The starting design is a 76-residue minibinder that lays its second and third helices against its target, a helix-hairpin-helix DNA-binding motif class 1 domain-containing protein from Planctomycetota.

Target sequence, possibly one domain of the protein: MASDLSPEYLKVKLDINKAPWYELMLLPKLGEAKAKAIVAYREEYGGFKTMDELSNVKGIGSSIIEAIKDYIKIGTGTADGK

Starting binder sequence: NRVIRKLKRFLRESEDPDVKPVRSILLSALNEAEKERESSESVMNLIALLLHQIPESNVSIRGEIRAFYREAAASQ

Predicted starting complex, target first:
Amino acid sequence: MASDLSPEYLKVKLDINKAPWYELMLLPKLGEAKAKAIVAYREEYGGFKTMDELSNVKGIGSSIIEAIKDYIKIGTGTADGK
Amino acid sequence: NRVIRKLKRFLRESEDPDVKPVRSILLSALNEAEKERESSESVMNLIALLLHQIPESNVSIRGEIRAFYREAAASQ
């Protein structure tokens, strides 16, 4: 059980499609390079639609996705989402 | 942002073994946030994220960071 998931600390779920790279770099196992790669990917491909799509970013595999999934959400701020 | 400057000073001056490994990445994120003239929501997000970089067993450091969170919330 992740101890920092208590209600007082759960006000932060970063929208992977909106959060700036300097917020993303603070997620577990990420750093500046991977955070910038996430931003570059979403700008090139129009955003992430699933958690698994994060694996398309270089250096991000299932281990990292499992580490960050509790701190992110997939925002759908686009029209209709289709 | 005065809360971010106070937090940076705290991290920079800390001798805590749990801060040392993450000091540079935390300061880098805070320095970048100051350049971007972040919103109050972004400041709160950053402070909350900094808590996740410090082991939960280190209640002293996490307590100090939480105090900065409260200060940021009270200022706007």
């Amino acid at each position: 059980m992740a101890s920092d998931l208590s209600p007082e600390y759960l006000k932060v779920k970063l929208d992977i499609n909106k959060a700036p790279w300097y917020e993303l770099m603070l997620l577990p196992k990420l750093g500046e390079a991977k955070a910038k790669a996430i931003v570059a990917y979403r700008e090139e491909y129009g955003g992430f639609k699933t958690m698994d799509e994060l694996s398309n970013v270089k250096g991000i595999g299932s281990s990292i996705i499992e580490a960050i999934k509790d701190y992110i959400k997939i925002g759908t701020g686009t029209a209709d989402g289709k | 942002n005065r809360v971010i400057r106070k937090l940076k000073r705290f991290l920079r001056e800390s001798e805590d073994p749990d801060v040392k490994p993450v000091r540079s990445i935390l300061l880098s994120a805070l320095n970048e946030a100051e350049k971007e003239r972040e919103s109050s929501e972004s400041v709160m997000n950053l402070i909350a994220l900094l808590l996740h970089q410090i082991p939960e067993s280190n209640v002293s450091i996490r307590g100090e960071i939480r105090a900065f969170y409260r200060e940021a919330a009270a200022s706007q």

Binder helix 2 rests on the target's W21, Y22, M25 and L26, a helical patch of aromatic and hydrophobic side chains. Helix 3 shares that patch, extends to the target's V12, L14 and Y71, and makes hydrogen bonds to its E23 and the backbone of its L26. Helix 4 reaches target Y9. Take care with L26 and E32, which occur in both chains.

Every structure and every effect on binding here is computed, not measured. Each mutant is built on and compared with the best design so far, called the reference. Mutations always refer to the binder.

## Mutant 1: S28K

S28, on helix 2, only grazes target M25. The binder bearing S28K is predicted to outperform the starting design. The longer lysine lies against M25 and forms a salt bridge with target E32, so it probably helps through both its hydrocarbon stem and its charged tip. Binder E38 also comes near the like-charged target E23. This mutant becomes the reference.

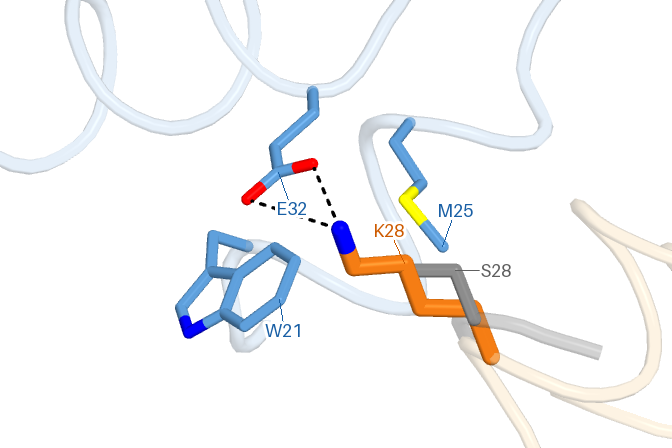
S28K beside target W21, M25 and E32, with the old side chain gray, the new one orange and target residues blue. Only one of the repeated predictions is pictured each time, with dashes for its possible hydrogen bonds; the text goes by what most predictions agree on, which may be fewer bonds.

## Mutant 2: L50V/Y69M

L50, on helix 3, brushes target L26, while Y69, on helix 4, contacts target Y9 and L10 and hydrogen-bonds to the Y9 backbone. The prediction for L50V/Y69M is essentially no change in binding. Neither new residue keeps a steady contact, but helix 2 gains packing against target M25 and L26, which may compensate. The reference stays.

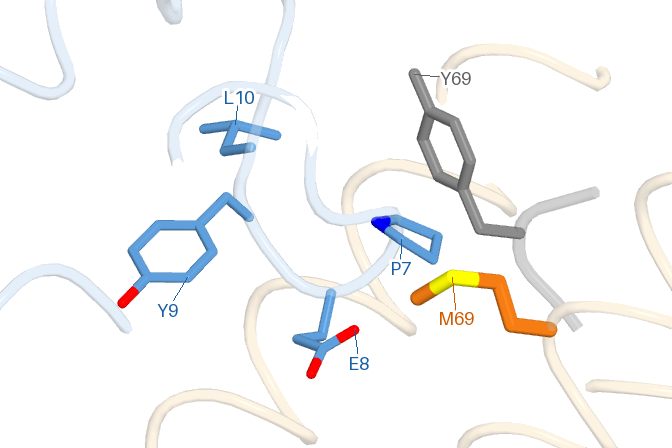
Y69M with target P7, E8, Y9 and L10.

## Mutant 3: A29R

A29, on helix 2, sits against target Y22 and L26. The binder bearing A29R is expected to engage the target far less tightly than the reference does. It cannot be placed reliably on the target, so there are no new contacts to read. A long, charged side chain probably cannot fit where a methyl group sat.

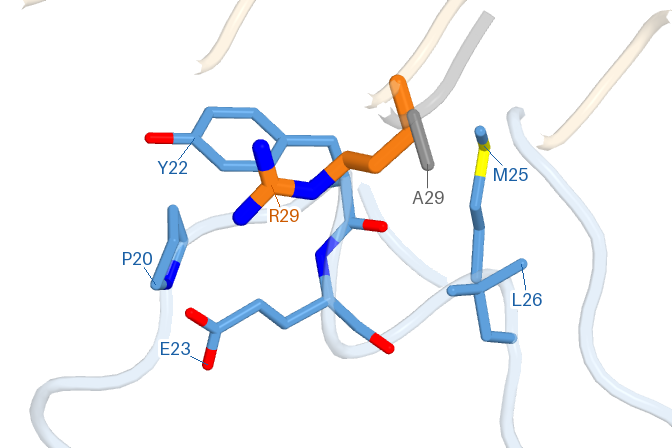
A29R laid onto the earlier design's pose, near target Y22, M25 and L26.

## Mutant 4: A29I

The same alanine facing target Y22 and L26 now becomes isoleucine. Set against the reference, the A29I variant has far inferior predicted binding. Again the binder's placement is uncertain. Since a hydrophobic replacement fares as poorly as a charged one, size is the likely constraint.

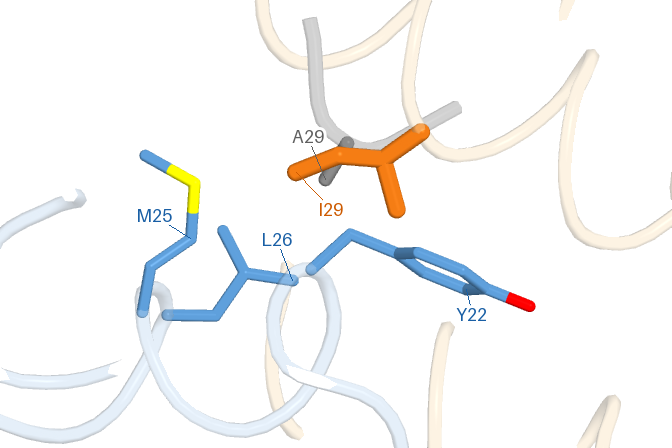
A29I with target Y22, M25 and L26.

## Mutant 5: E32A

Binder E32, on helix 2, lies against target W21 and Y22. The binder with E32A is expected to bind about as avidly as the reference. Alanine still touches both rings, and binder A29 and L46 add contacts with target M25 and Y22, respectively. The carboxylate appears dispensable, but the mutation is not kept.

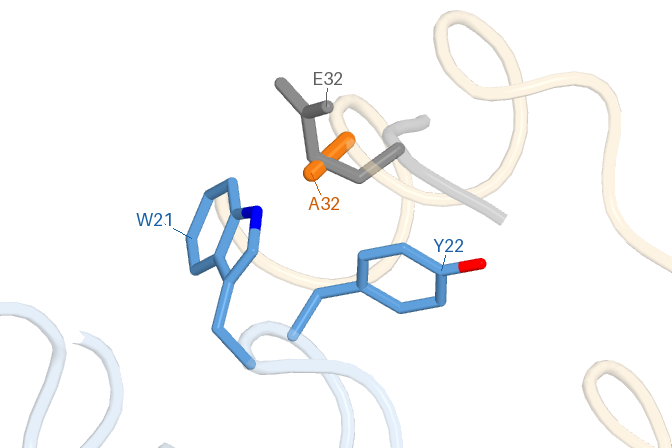
E32A with target W21 and Y22.

## Mutant 6: E32D

E32D shortens that same glutamate beside target W21 and Y22 by one carbon, keeping its charge. In the model, this binder underperforms the reference by a wide margin. Aspartate touches only Y22, and binder K28 loses both its packing on target M25 and its salt bridge. Shortness alone cannot be the cause, because alanine is tolerated. Aspartate holds its charge nearer the backbone and suits helices poorly, either of which could unsettle helix 2.

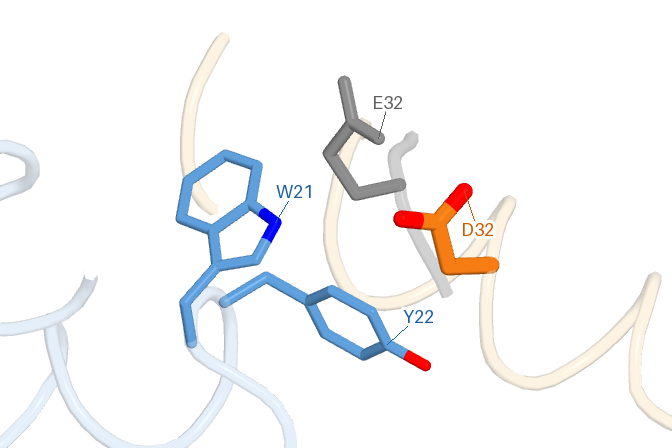
E32D with target W21 and Y22.

## Mutant 7: N45F/R66W

N45, on helix 3, contacts target V12 and L14, and R66, on helix 4, contacts target L10. The computed result for N45F/R66W is a loss in binding. Phenylalanine keeps both neighbors and adds target K13, whereas tryptophan finds no steady partner. Either mutation could be responsible, and extra contact at one site does not guarantee a better interface.

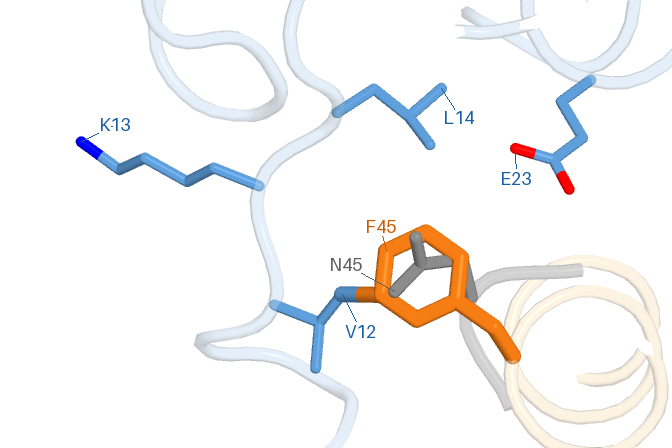
N45F with target V12, K13, L14 and E23.

## Mutant 8: R70E

R70, on helix 4, makes only glancing contact with target Y9. The binder bearing R70E is predicted to engage the target about as tightly as the reference does. Glutamate has no lasting contact, while binder K28 picks up target W21. Tolerance of a charge reversal suggests that position 70 is peripheral. The reference is unchanged.

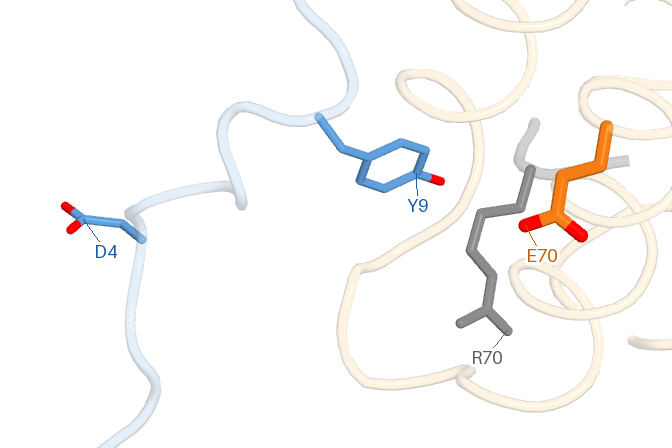
R70E with target D4 and Y9.

## Mutant 9: L46H

L46, on helix 3, rests against target E23. Compared with the reference, the L46H variant shows far inferior computed binding. Histidine adds a hydrogen bond to E23, and binder L51 and H52 reach target L5, but binder A33 and E36 both lose target Y22. The polar ring may shift how the helices sit, at a cost the new bond cannot repay.

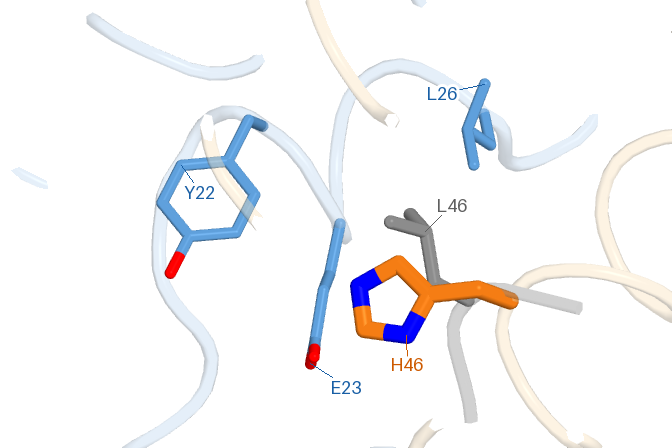
L46H with target Y22, E23 and L26.

## Mutant 10: L46E/Q53L

This pair changes L46, next to target E23, and Q53, which hydrogen-bonds from helix 3 to the backbone of target L26. The binder with L46E/Q53L is expected to bind far less avidly than the reference. No dependable bound arrangement emerges. Glutamate would put one negative charge beside another, and leucine's side chain cannot make the hydrogen bond, but their effects cannot be separated.

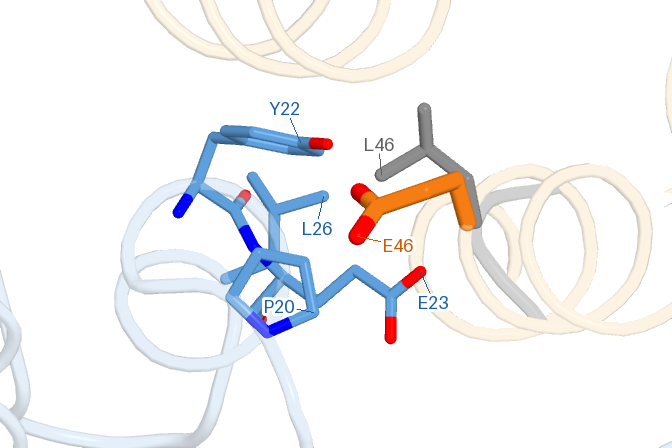
L46E laid onto the earlier design's pose, near target P20, Y22, E23 and L26.

## Mutant 11: L26F/L46I

Binder L26, on helix 2, scarcely reaches target L26, while binder L46 contacts target E23. The binder bearing L26F/L46I is predicted to outperform the reference. Both new side chains pack against target L26. Binder N45 gains a hydrogen bond to target E23 and binder E38 no longer sits close to that acid, although binder L49 loses target L14 and E23. Better hydrophobic enclosure of target L26 is a plausible reason, with neither mutation isolated. Both join S28K in the new reference.

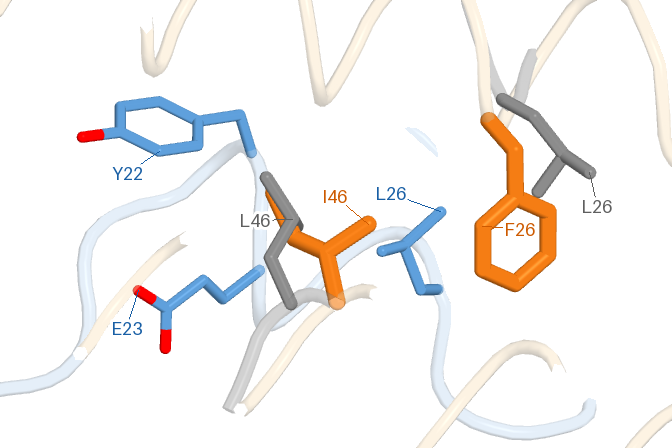
L46I and L26F with target Y22, E23 and L26.

## Mutant 12: E32A

Binder E32 still lies against target W21 and Y22, and E32A is now made in the new background. The predicted effect on binding is again negligible. Alanine retains both contacts. Binder K28 loses target W21, while H52 gains target L10 and R66 hydrogen-bonds to target Y9. The rings seem to need only the part of residue 32 nearest the backbone. The reference keeps its glutamate.

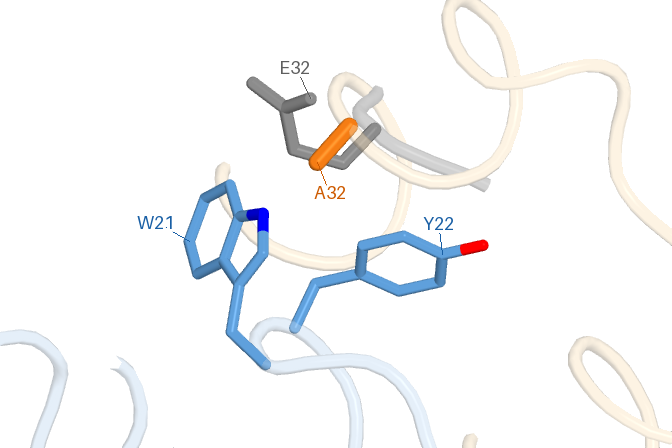
E32A beside target W21 and Y22.

## Mutant 13: I25V

I25, on helix 2, nestles against target M25 and L26. In the model, the binder bearing I25V engages the target about as tightly as the reference does. Valine holds both contacts, suggesting that a slightly smaller branched hydrophobic residue is enough. The mutation is not carried forward.

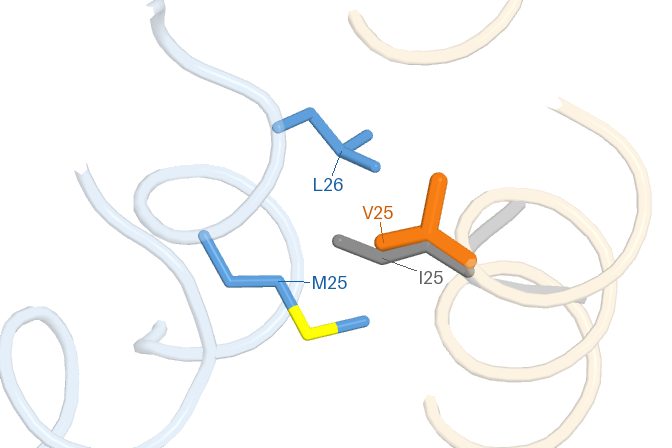
I25V with target M25 and L26.

## Mutant 14: H52N

H52, on helix 3, leans on target Y71. Set against the reference, the H52N variant is practically indistinguishable in predicted binding. Asparagine only skims target L10, V12 and Y71, and binder E56 gains target P7. The histidine contact is probably minor or easily offset, and the reference stands.

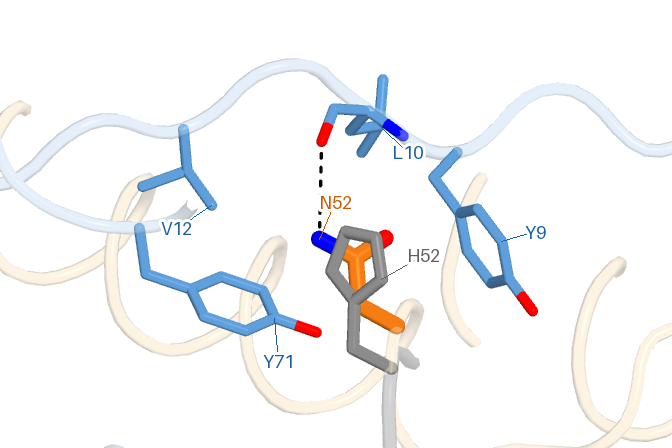
H52N with target Y9, L10, V12 and Y71.

## Mutant 15: A29Y/H52Y

A29 faces target Y22 and L26, and H52 touches target Y71. The binder with A29Y/H52Y is expected to bind far less avidly than the reference. Its position on the target cannot be assigned with confidence. Crowding at position 29 is the likeliest cause, given the arginine and isoleucine results, although H52Y may contribute.

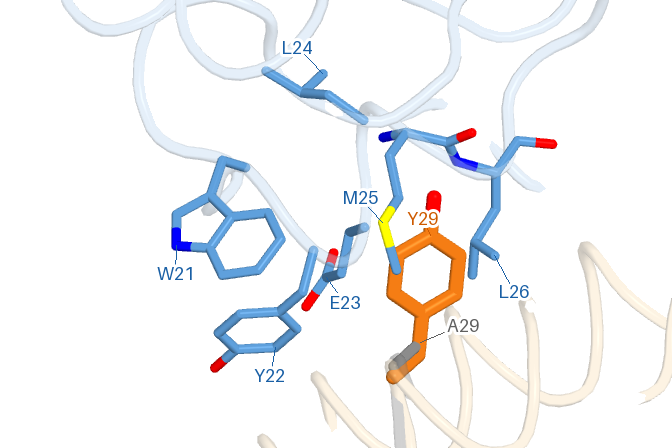
A29Y laid onto the earlier design's pose, near target W21 through L26.

## Mutant 16: N45K

N45 now contacts target L14 and hydrogen-bonds to target E23. The binder bearing N45K is predicted to perform like the reference. Lysine keeps the L14 contact but makes neither a hydrogen bond nor a salt bridge with E23, so that polar link appears optional. The reference retains asparagine.

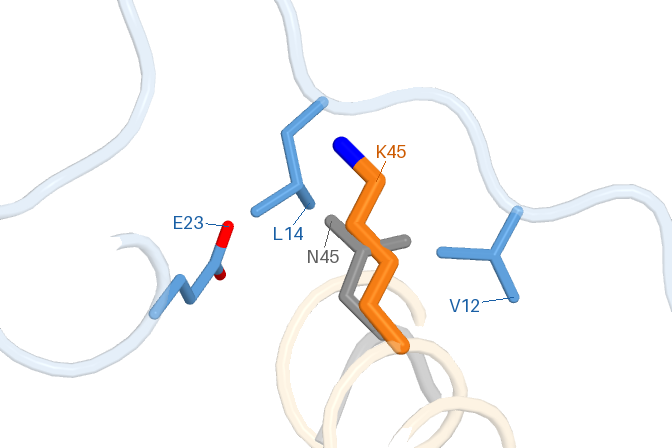
N45K with target V12, L14 and E23.

## Mutant 17: E38A

E38, in the loop between helices 2 and 3, has no stable contact with the target. The computed result for E38A is a gain in binding. Alanine just brushes target Y22, and binder K28 loses target W21, so the contacts do not explain the gain. One possibility is less long-range repulsion from target E23, which E38 approaches in some earlier designs. This mutant becomes the reference.

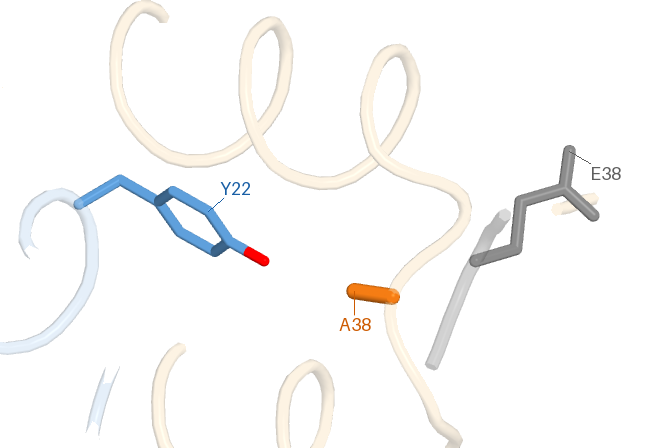
E38A with target Y22.

## Mutant 18: F26I

Binder F26 sits against target L26. The binder bearing F26I is expected to engage the target about as tightly as the reference does. Isoleucine preserves the contact, and binder A29 regains target Y22. Hydrophobic packing here apparently needs no aromatic ring. Phenylalanine stays in the reference.

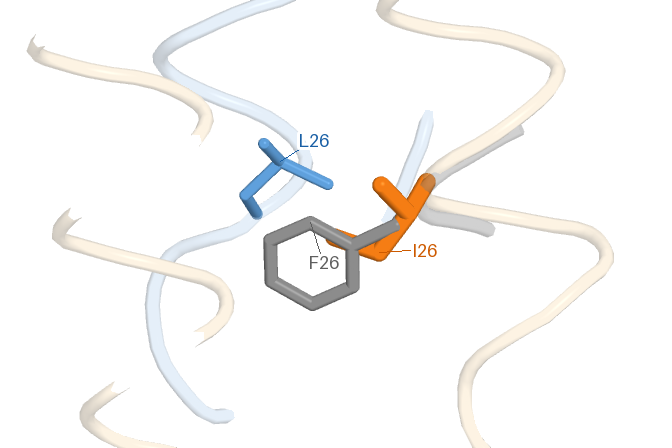
F26I with target L26.

## Mutant 19: R66A

In the current reference, R66 touches target L5. Set against that design, the R66A variant has much the same predicted binding. Alanine makes only faint contact with target Y9. The arginine changes partners from one design to another, which fits a loosely held edge of the interface. The mutation is not adopted.

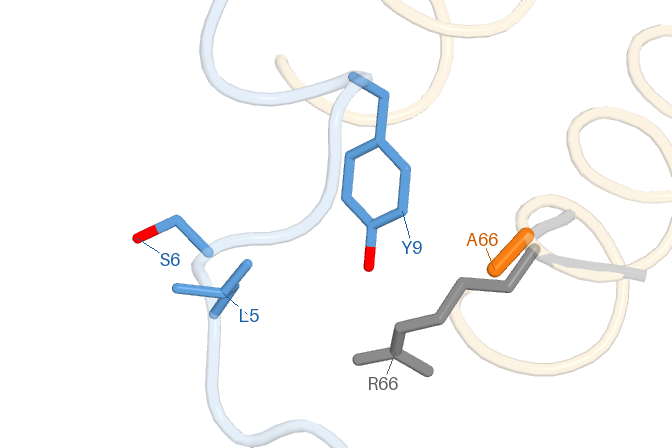
R66A with target L5, S6 and Y9.

## The best design and what the target favors

The best design is mutant 17, which carries L26F/S28K/E38A/L46I. It is predicted to bind far better than the starting design, and its interface is modelled with confidence.

Final binder sequence: NRVIRKLKRFLRESEDPDVKPVRSIFLKALNEAEKERASSESVMNIIALLLHQIPESNVSIRGEIRAFYREAAASQ

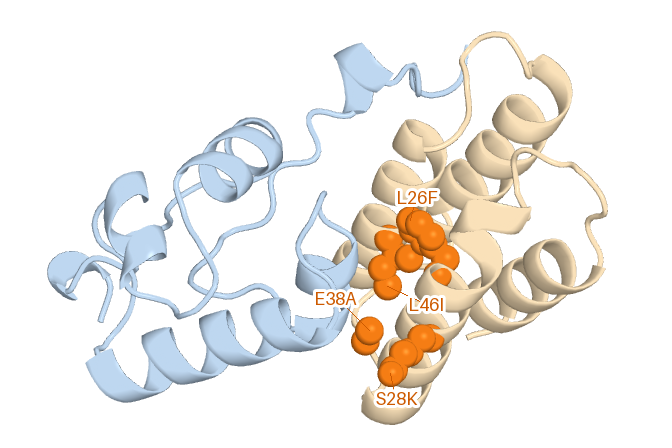
The whole final complex, with the target pale blue, the binder pale orange and side chains that differ from the start as orange spheres.

The predictions favor a binder that surrounds target M25 and L26 with hydrophobic side chains, here I25, F26, I46 and L49. Valine serves equally at binder position 25, as does isoleucine at 26. They favor a small alanine at 29, and a lysine at 28 that spans target M25 to pair with target E32. Binder position 32 can meet target W21 and Y22 with glutamate or alanine, while loop position 38 does better with alanine than glutamate. On helix 3, S42 and A48 contact target E23 and V12, respectively, though neither is varied here.

Binder positions 45, 52, 66 and 70 each accept at least one substitution, although the bulky pair N45F/R66W is disfavored. Above all, the predictions argue against enlarging residue 29, placing aspartate at 32, or putting histidine at 46. Glutamate at 46 combined with loss of the Q53 hydrogen bond is likewise best avoided.